The binder covers a largely helical surface of its target, a bacterial DUF6922 domain-containing protein, where aromatic and aliphatic side chains lie among a few charged ones.

Target sequence: MSTSDKELIHQFSDYLFWDVDRTNLDTERSKVYIIDRVLSHGMLSDWFLIKKIYGNKSIRDVALNLRYLDKYALAFCSAYFGEPIQHFRCYTHTQSNPGHWNY

The starting design is a 92-residue minibinder that meets this surface with its first two helices: SEELKAQIAELVQEMAESLKKADPEQRDDAAFFALRFIARNQPRVGRSLEIRLDDNGRVTAVNVGEGKRRLRLTFKTSDDEERTVELEVPRQ

Here is the predicted structure of the unmutated complex.
Amino acid sequence: MSTSDKELIHQFSDYLFWDVDRTNLDTERSKVYIIDRVLSHGMLSDWFLIKKIYGNKSIRDVALNLRYLDKYALAFCSAYFGEPIQHFRCYTHTQSNPGHWNY
Amino acid sequence: SEELKAQIAELVQEMAESLKKADPEQRDDAAFFALRFIARNQPRVGRSLEIRLDDNGRVTAVNVGEGKRRLRLTFKTSDDEERTVELEVPRQ
Repeated sequence: MSTSDKELIHQFSDYLFWDVDRTNLDTERSKVYIIDRVLSHGMLSDWFLIKKIYGNKSIRDVALNLRYLDKYALAFCSAYFGEPIQHFRCYTHTQSNPGHWNY
Repeated sequence: SEELKAQIAELVQEMAESLKKADPEQRDDAAFFALRFIARNQPRVGRSLEIRLDDNGRVTAVNVGEGKRRLRLTFKTSDDEERTVELEVPRQ
């Protein structure tokens, strides 16, 4: 793990990774975990940080495949990335399970 | 505060085209999420925020103040309707 990678991990809000040891995080291996946490719990600075690290295409691809996004995060990703809401895995999962609406 | 205003303007500017064209069912929810990014982990002092977009989707006002713990985003849709989305910021 590079020194640059450790510096990037420490730039995220302290509260964001409360359940893990930050020294075990890696921007490449932990990409899905980090993006998920930023979309669900991050603040504005965390959002701009994942944009810098990963770029919009990578964030879009991760978001499309997450099993769960709350309805606000789903709407945001759909609008921001220009993807129909029906393309998101979490939307299809919600439709199969209507008692667990997150849209 | 000036750094925060710049980040708010950038986020809203990047979303402007999408919010104008978004499906009505998701449009307000997407705007609400942007406000949530802004509001999350606010200090113990509440704040209010008003963001307005012009007809070209450019941010024309970003005001962040003390007070009522309310964030507001006002924008126009492609149908030339003005929409306002509000978020009440919960206490930490």

All structures and binding effects here are computed, not measured. Each design is compared with the baseline, the best design so far, and edits are always to the binder.

Might glutamate in place of Asp29, with tyrosine in place of Arg40, be expected to weaken binding? Yes, poorer binding is expected. On the second helix, Asp29 rests against target Tyr72, while Arg40 hydrogen-bonds to the backbone of target Ser40, His41 and Gly42. Tyrosine could hardly reproduce that network, but without a reliable pose the cause stays uncertain.

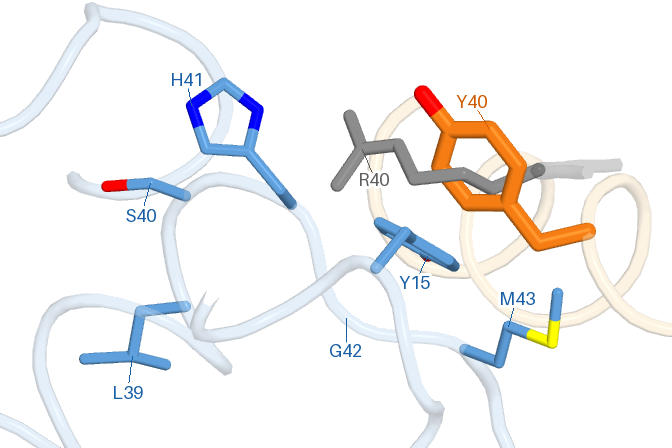
Tyrosine in place of Arg40 near target Ser40, His41 and Gly42, with the old side chain gray, the new orange and target residues blue. In every panel, a dashed line is a polar contact in that particular model; the description keeps to bonds found in a majority of the models.

Can you tell me whether threonine in place of Phe32 gains or loses affinity? Neither; predicted affinity is about the same, and the baseline stays. Both side chains touch target Tyr72 from the second helix, so an aromatic ring seems dispensable here.

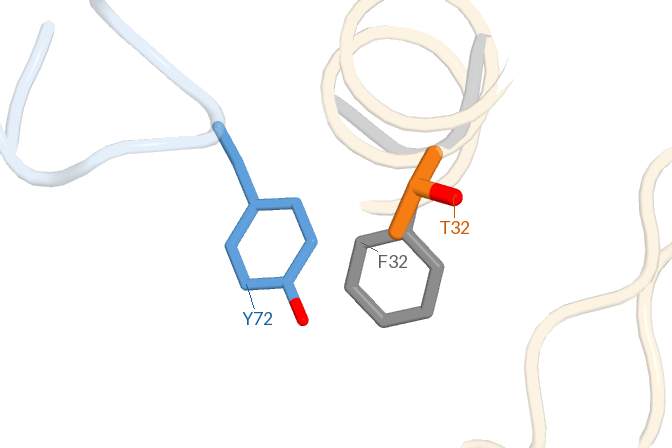
Threonine in place of Phe32, beside target Tyr72.

Does a design with leucine in place of Ala30 outperform the baseline? No, it is predicted to underperform. Alanine on the second helix fits against target Ala75, whereas leucine meets target Leu44 in a shifted pose. Binder Gln7 and Gln26 lose their respective contacts with target Leu44 and Ile85, suggesting that the extra bulk displaces the binder.

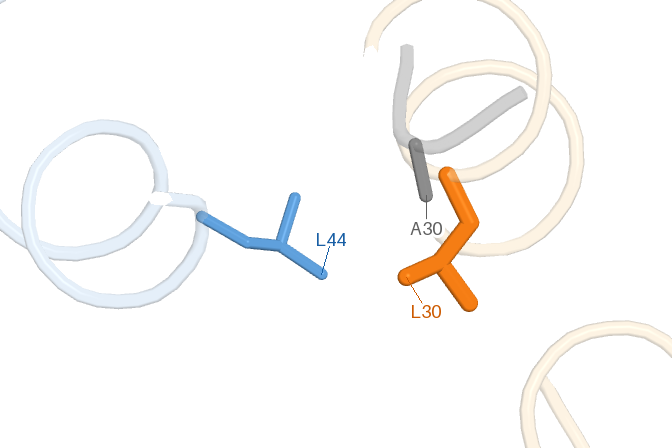
Leucine in place of Ala30 near target Leu44, with the old binder laid onto the new pose.

What, is the effect of valine in place of Phe32 and proline in place of Phe33? Negative, and predicted to be strongly so. Phe33 normally nestles among target Leu39, Tyr72, Ala73 and Phe76. Proline removes that ring and tends to disrupt helices, a plausible cause, although this design cannot be placed with confidence.

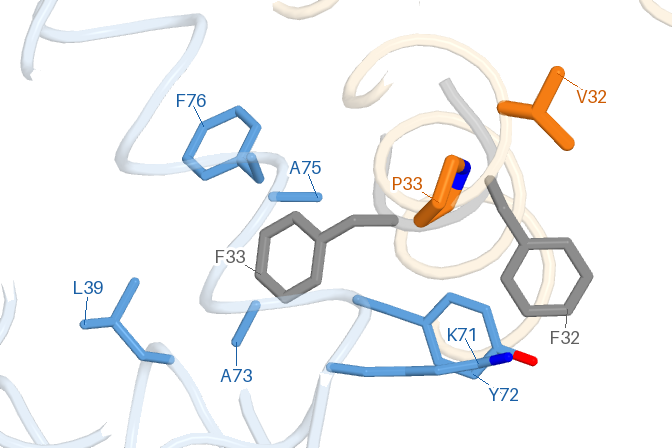
Valine and proline in place of Phe32 and Phe33, overlaid on the earlier pose near target Leu39, Tyr72 and Phe76.

Might tryptophan in place of Ala30 and methionine in place of Asn41 make a poorer binder? Yes, far poorer binding is expected. In the baseline, these second-helix residues touch target Ala75 and Met43, respectively. No trustworthy pose emerges, but crowding by tryptophan would agree with the leucine result.

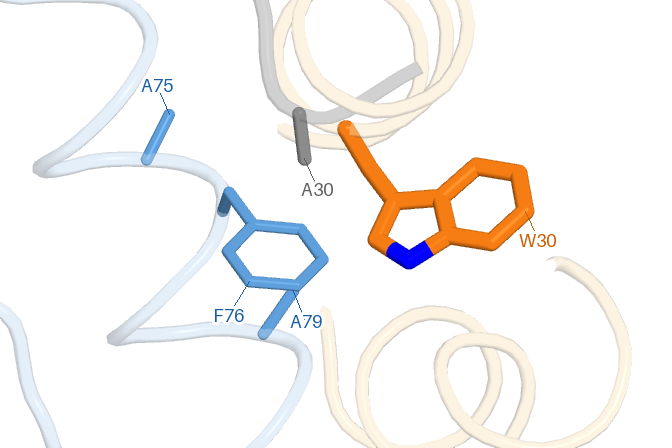
Tryptophan in place of Ala30, overlaid on the earlier pose near target Ala75, Phe76 and Ala79.

Is affinity gained or lost with leucine in place of Phe37? Predicted affinity is gained, and this becomes the baseline. On the second helix, leucine gives up the ring's contacts with target Val38 and Gly42 but keeps Met43, Leu44 and Trp47, along with the backbone hydrogen bond to Leu44. A smaller hydrophobic side chain may simply fit more comfortably.

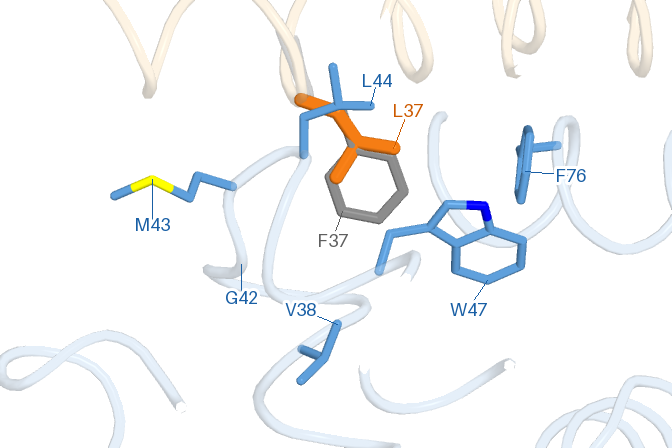
Leucine in place of Phe37, among target Met43, Leu44 and Trp47.

Do threonine in place of Ser18 and arginine in place of Asn41 beat this baseline? No, the pair is predicted to underperform. Threonine, on the first helix, adds contact with target Tyr80 but loses serine's hydrogen bond to the backbone of target Ala79. Arginine still touches target Met43 but drops asparagine's bond to the backbone of target Leu44. Either loss could matter.

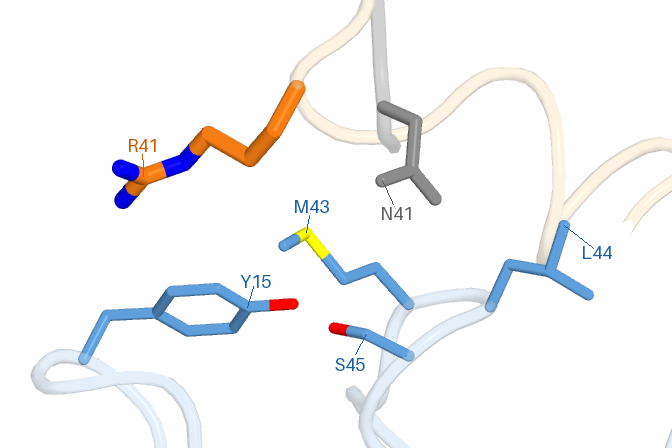
Arginine in place of Asn41, near target Met43, Leu44 and Ser45.

What verdict describes the effect of leucine in place of Ile8 and phenylalanine in place of Ala22? Negative, by a large computed margin. The first-helix contact of residue 8 with target Leu44 dwindles. In the binder's loop, alanine only grazes target Ala79, while phenylalanine lies against both it and Ser78. Binder Gln26 also loses target Ile85, so the ring may disturb nearby packing.

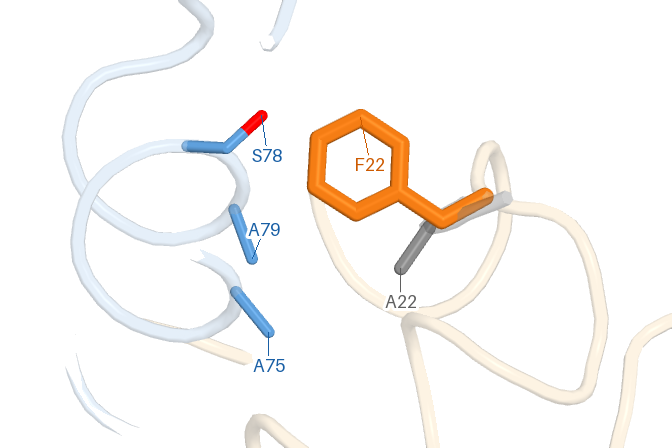
Phenylalanine in place of Ala22, near target Ser78 and Ala79.

Should we expect weaker binding with asparagine in place of Ser18? Yes, weaker binding is predicted. Both residues touch target Ala79 and hydrogen-bond to its backbone, and binder Leu11 even gains target Trp47. The contacts do not explain the decline.

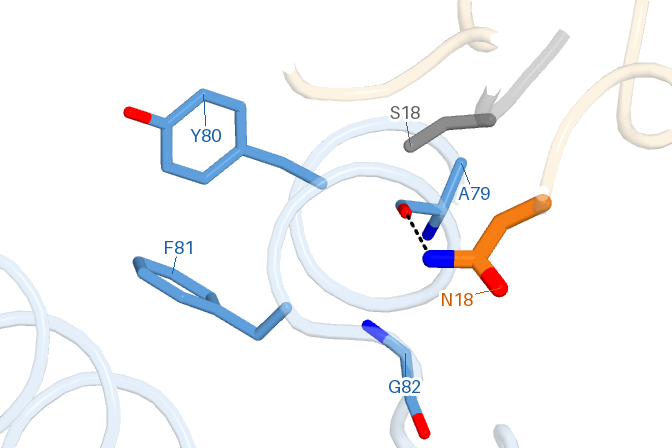
Asparagine in place of Ser18, beside target Ala79 and Tyr80.

Would you say alanine in place of Leu37, with histidine in place of Arg40, gains or loses affinity? It loses a great deal of predicted affinity. Alanine keeps only target Met43, giving up Leu44 and Trp47. Histidine touches target His41 and Met43 but makes none of arginine's backbone hydrogen bonds. Lost packing and lost polar anchoring may both contribute.

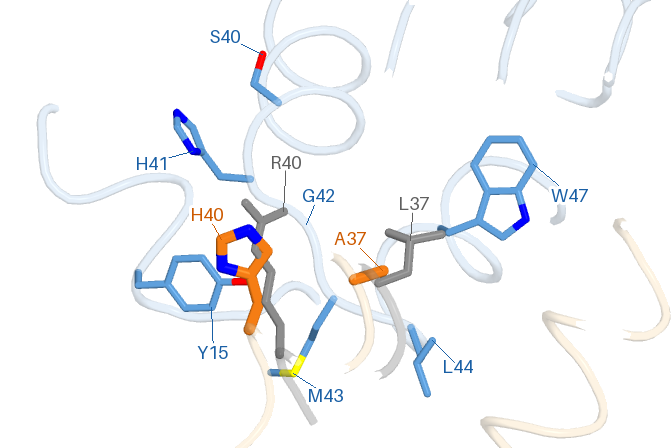
Alanine and histidine in place of Leu37 and Arg40, near target His41, Met43 and Trp47.

Does glutamate in place of Asn41, with asparagine in place of Asp79, outperform the baseline? Yes, it is predicted to, and both edits carry forward. Glutamate lies against target Met43 and Leu44, trading the bond to Leu44's backbone for hydrogen bonds to the backbone and side chain of target Ser45. Binder residue 79, in a loop, makes no lasting target contact. Glutamate, a good hydrogen-bond acceptor, is the likelier contributor, though it is not tested alone.

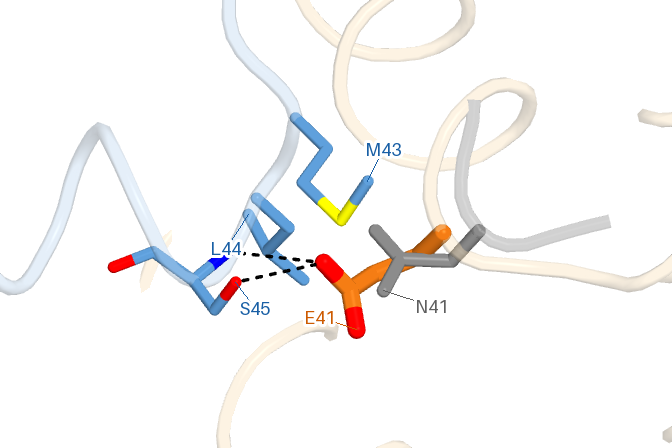
Glutamate in place of Asn41, near target Met43, Leu44 and Ser45.

What is the effect of glutamate in place of Asp29 and serine in place of Leu37? Negative, with a large predicted drop. Glutamate keeps target Tyr72 and adds Lys71. Serine preserves the backbone bond to target Leu44 but loses all of leucine's packing, probably leaving that hydrophobic patch poorly covered.

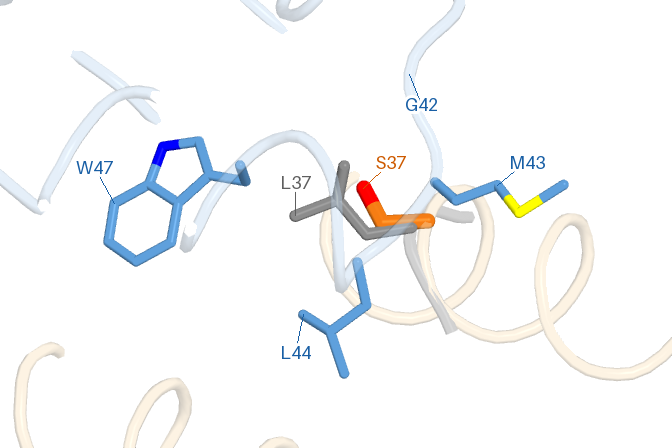
Serine in place of Leu37, near target Met43, Leu44 and Trp47.

Might aspartate in place of Glu14 and arginine in place of Phe32 weaken binding? No; better binding is expected, and this becomes the baseline. On the first helix, the shorter aspartate retains the salt bridge to target Lys51 and the hydrogen bond to Tyr80, and now also nestles against that tyrosine. Arginine keeps target Tyr72, which binder Arg36 now touches too. Binder Leu11 and Leu37 lose some packing, and neither edit can claim the gain alone.

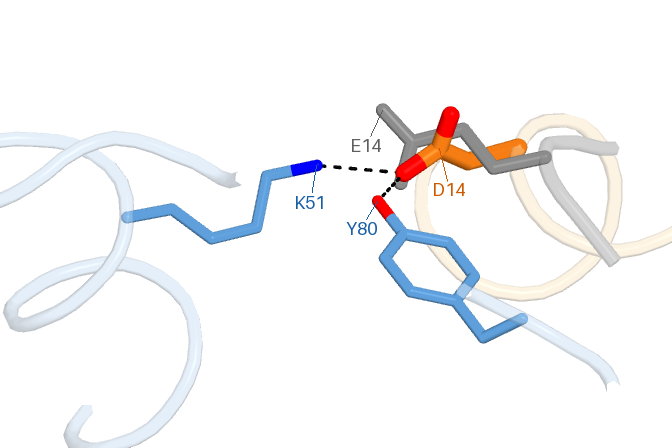
Aspartate in place of Glu14, with target Lys51 and Tyr80.

On this baseline, does asparagine in place of Ser18 gain or lose affinity? It loses heavily in the prediction. The contact and hydrogen bond with target Ala79 again survive. Binder Arg36 leaves target Tyr72 while binder Leu11 and Leu37 gain packing, so the contacts offer no clear explanation.

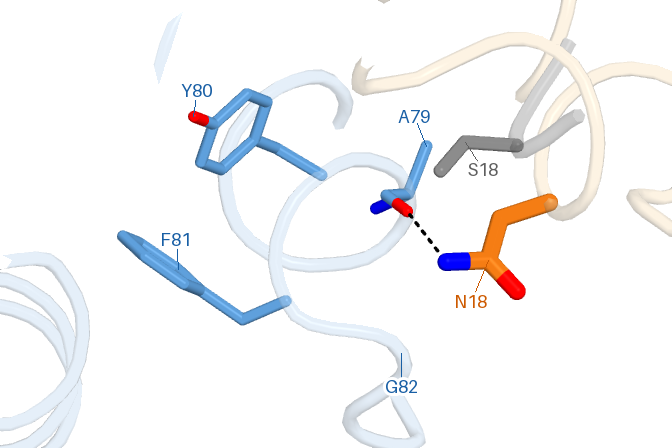
Asparagine in place of Ser18, near target Ala79, Tyr80 and Phe81.

Can isoleucine in place of Met15 and methionine in place of Ala22 outperform the baseline? No, the designs are predicted to perform alike, and neither edit is kept. From the first helix, isoleucine retains target Phe76 and adds Ala79 and Tyr80, while the loop methionine makes fuller contact with target Ala79. Binder Asp14 loses its hydrogen bond to target Tyr80, and binder Ala30 loses target Phe76, so gains and losses may cancel.

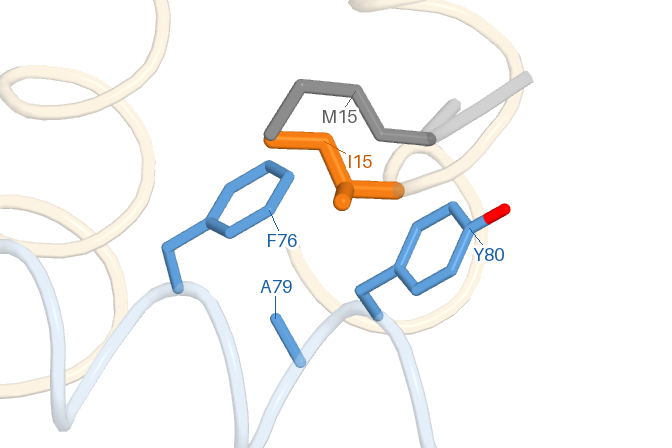
Isoleucine in place of Met15, among target Phe76, Ala79 and Tyr80.

What is the verdict on glutamate in place of Asp14 with isoleucine in place of Met15? Negative, as computed. Glutamate keeps the salt bridge to target Lys51 but loses both packing and hydrogen bonding with Tyr80, which isoleucine now touches. This hints that the shorter acid fits better, at least beside isoleucine.

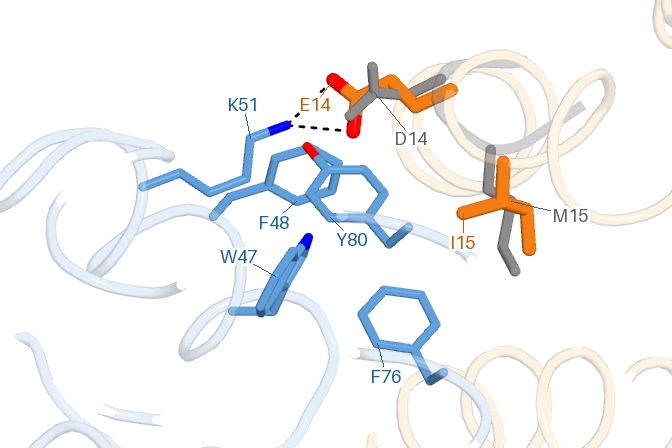
Glutamate and isoleucine in place of Asp14 and Met15, near target Lys51, Phe76 and Tyr80.

Might tyrosine in place of Phe33 and alanine in place of Leu37 give poorer binding? Yes, much poorer binding is expected. Tyrosine keeps the ring's contacts and adds a hydrogen bond to the backbone of target Leu39, while binder Arg36 loses its own bond there. Alanine touches target Leu44 but forfeits the backbone bond to it and the packing against target Met43 and Trp47. Shrinking residue 37 is again a likely cost.

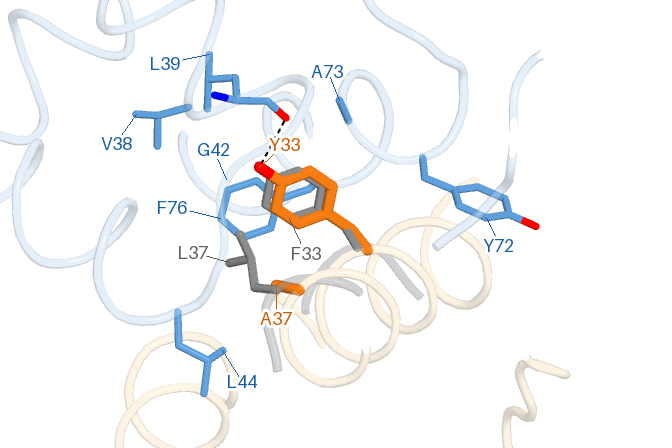
Tyrosine and alanine in place of Phe33 and Leu37, near target Leu39, Leu44 and Phe76.

The best design therefore carries aspartate in place of Glu14, arginine in place of Phe32, leucine in place of Phe37, glutamate in place of Asn41 and asparagine in place of Asp79. Its interface is confidently modelled, and it is predicted to bind far better than the start.

Final sequence: SEELKAQIAELVQDMAESLKKADPEQRDDAARFALRLIAREQPRVGRSLEIRLDDNGRVTAVNVGEGKRRLRLTFKTSNDEERTVELEVPRQ

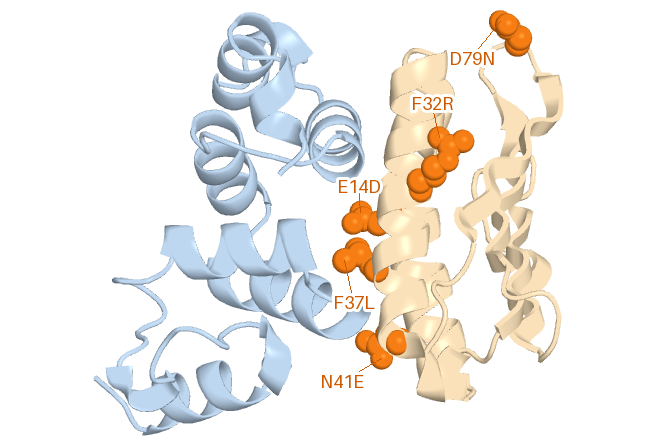
The final complex, with the target pale blue, the binder pale orange and side chains that differ from the start as orange spheres.

What does this target want from a binder? On the second helix, the predictions favor a hydrophobic center, with Phe33 among target Leu39, Tyr72, Ala73 and Phe76, Leu37 against target Met43 and Trp47, and a small alanine at position 30. Around it they favor polar partners: Arg36 for target Asp70, Arg40 for the backbone of target Ser40 through Gly42, and probably Glu41 for target Ser45. Binder position 32 tolerates varied chemistry. On the first helix, they favor Ser18 at target Ala79 and an acid at position 14, probably aspartate, for target Lys51 and Tyr80.

The predictions argue against bulk at binder position 30 and asparagine at 18. On the less direct evidence of paired edits, they also discourage proline at 33, alanine or serine at 37, and giving up arginine at 40.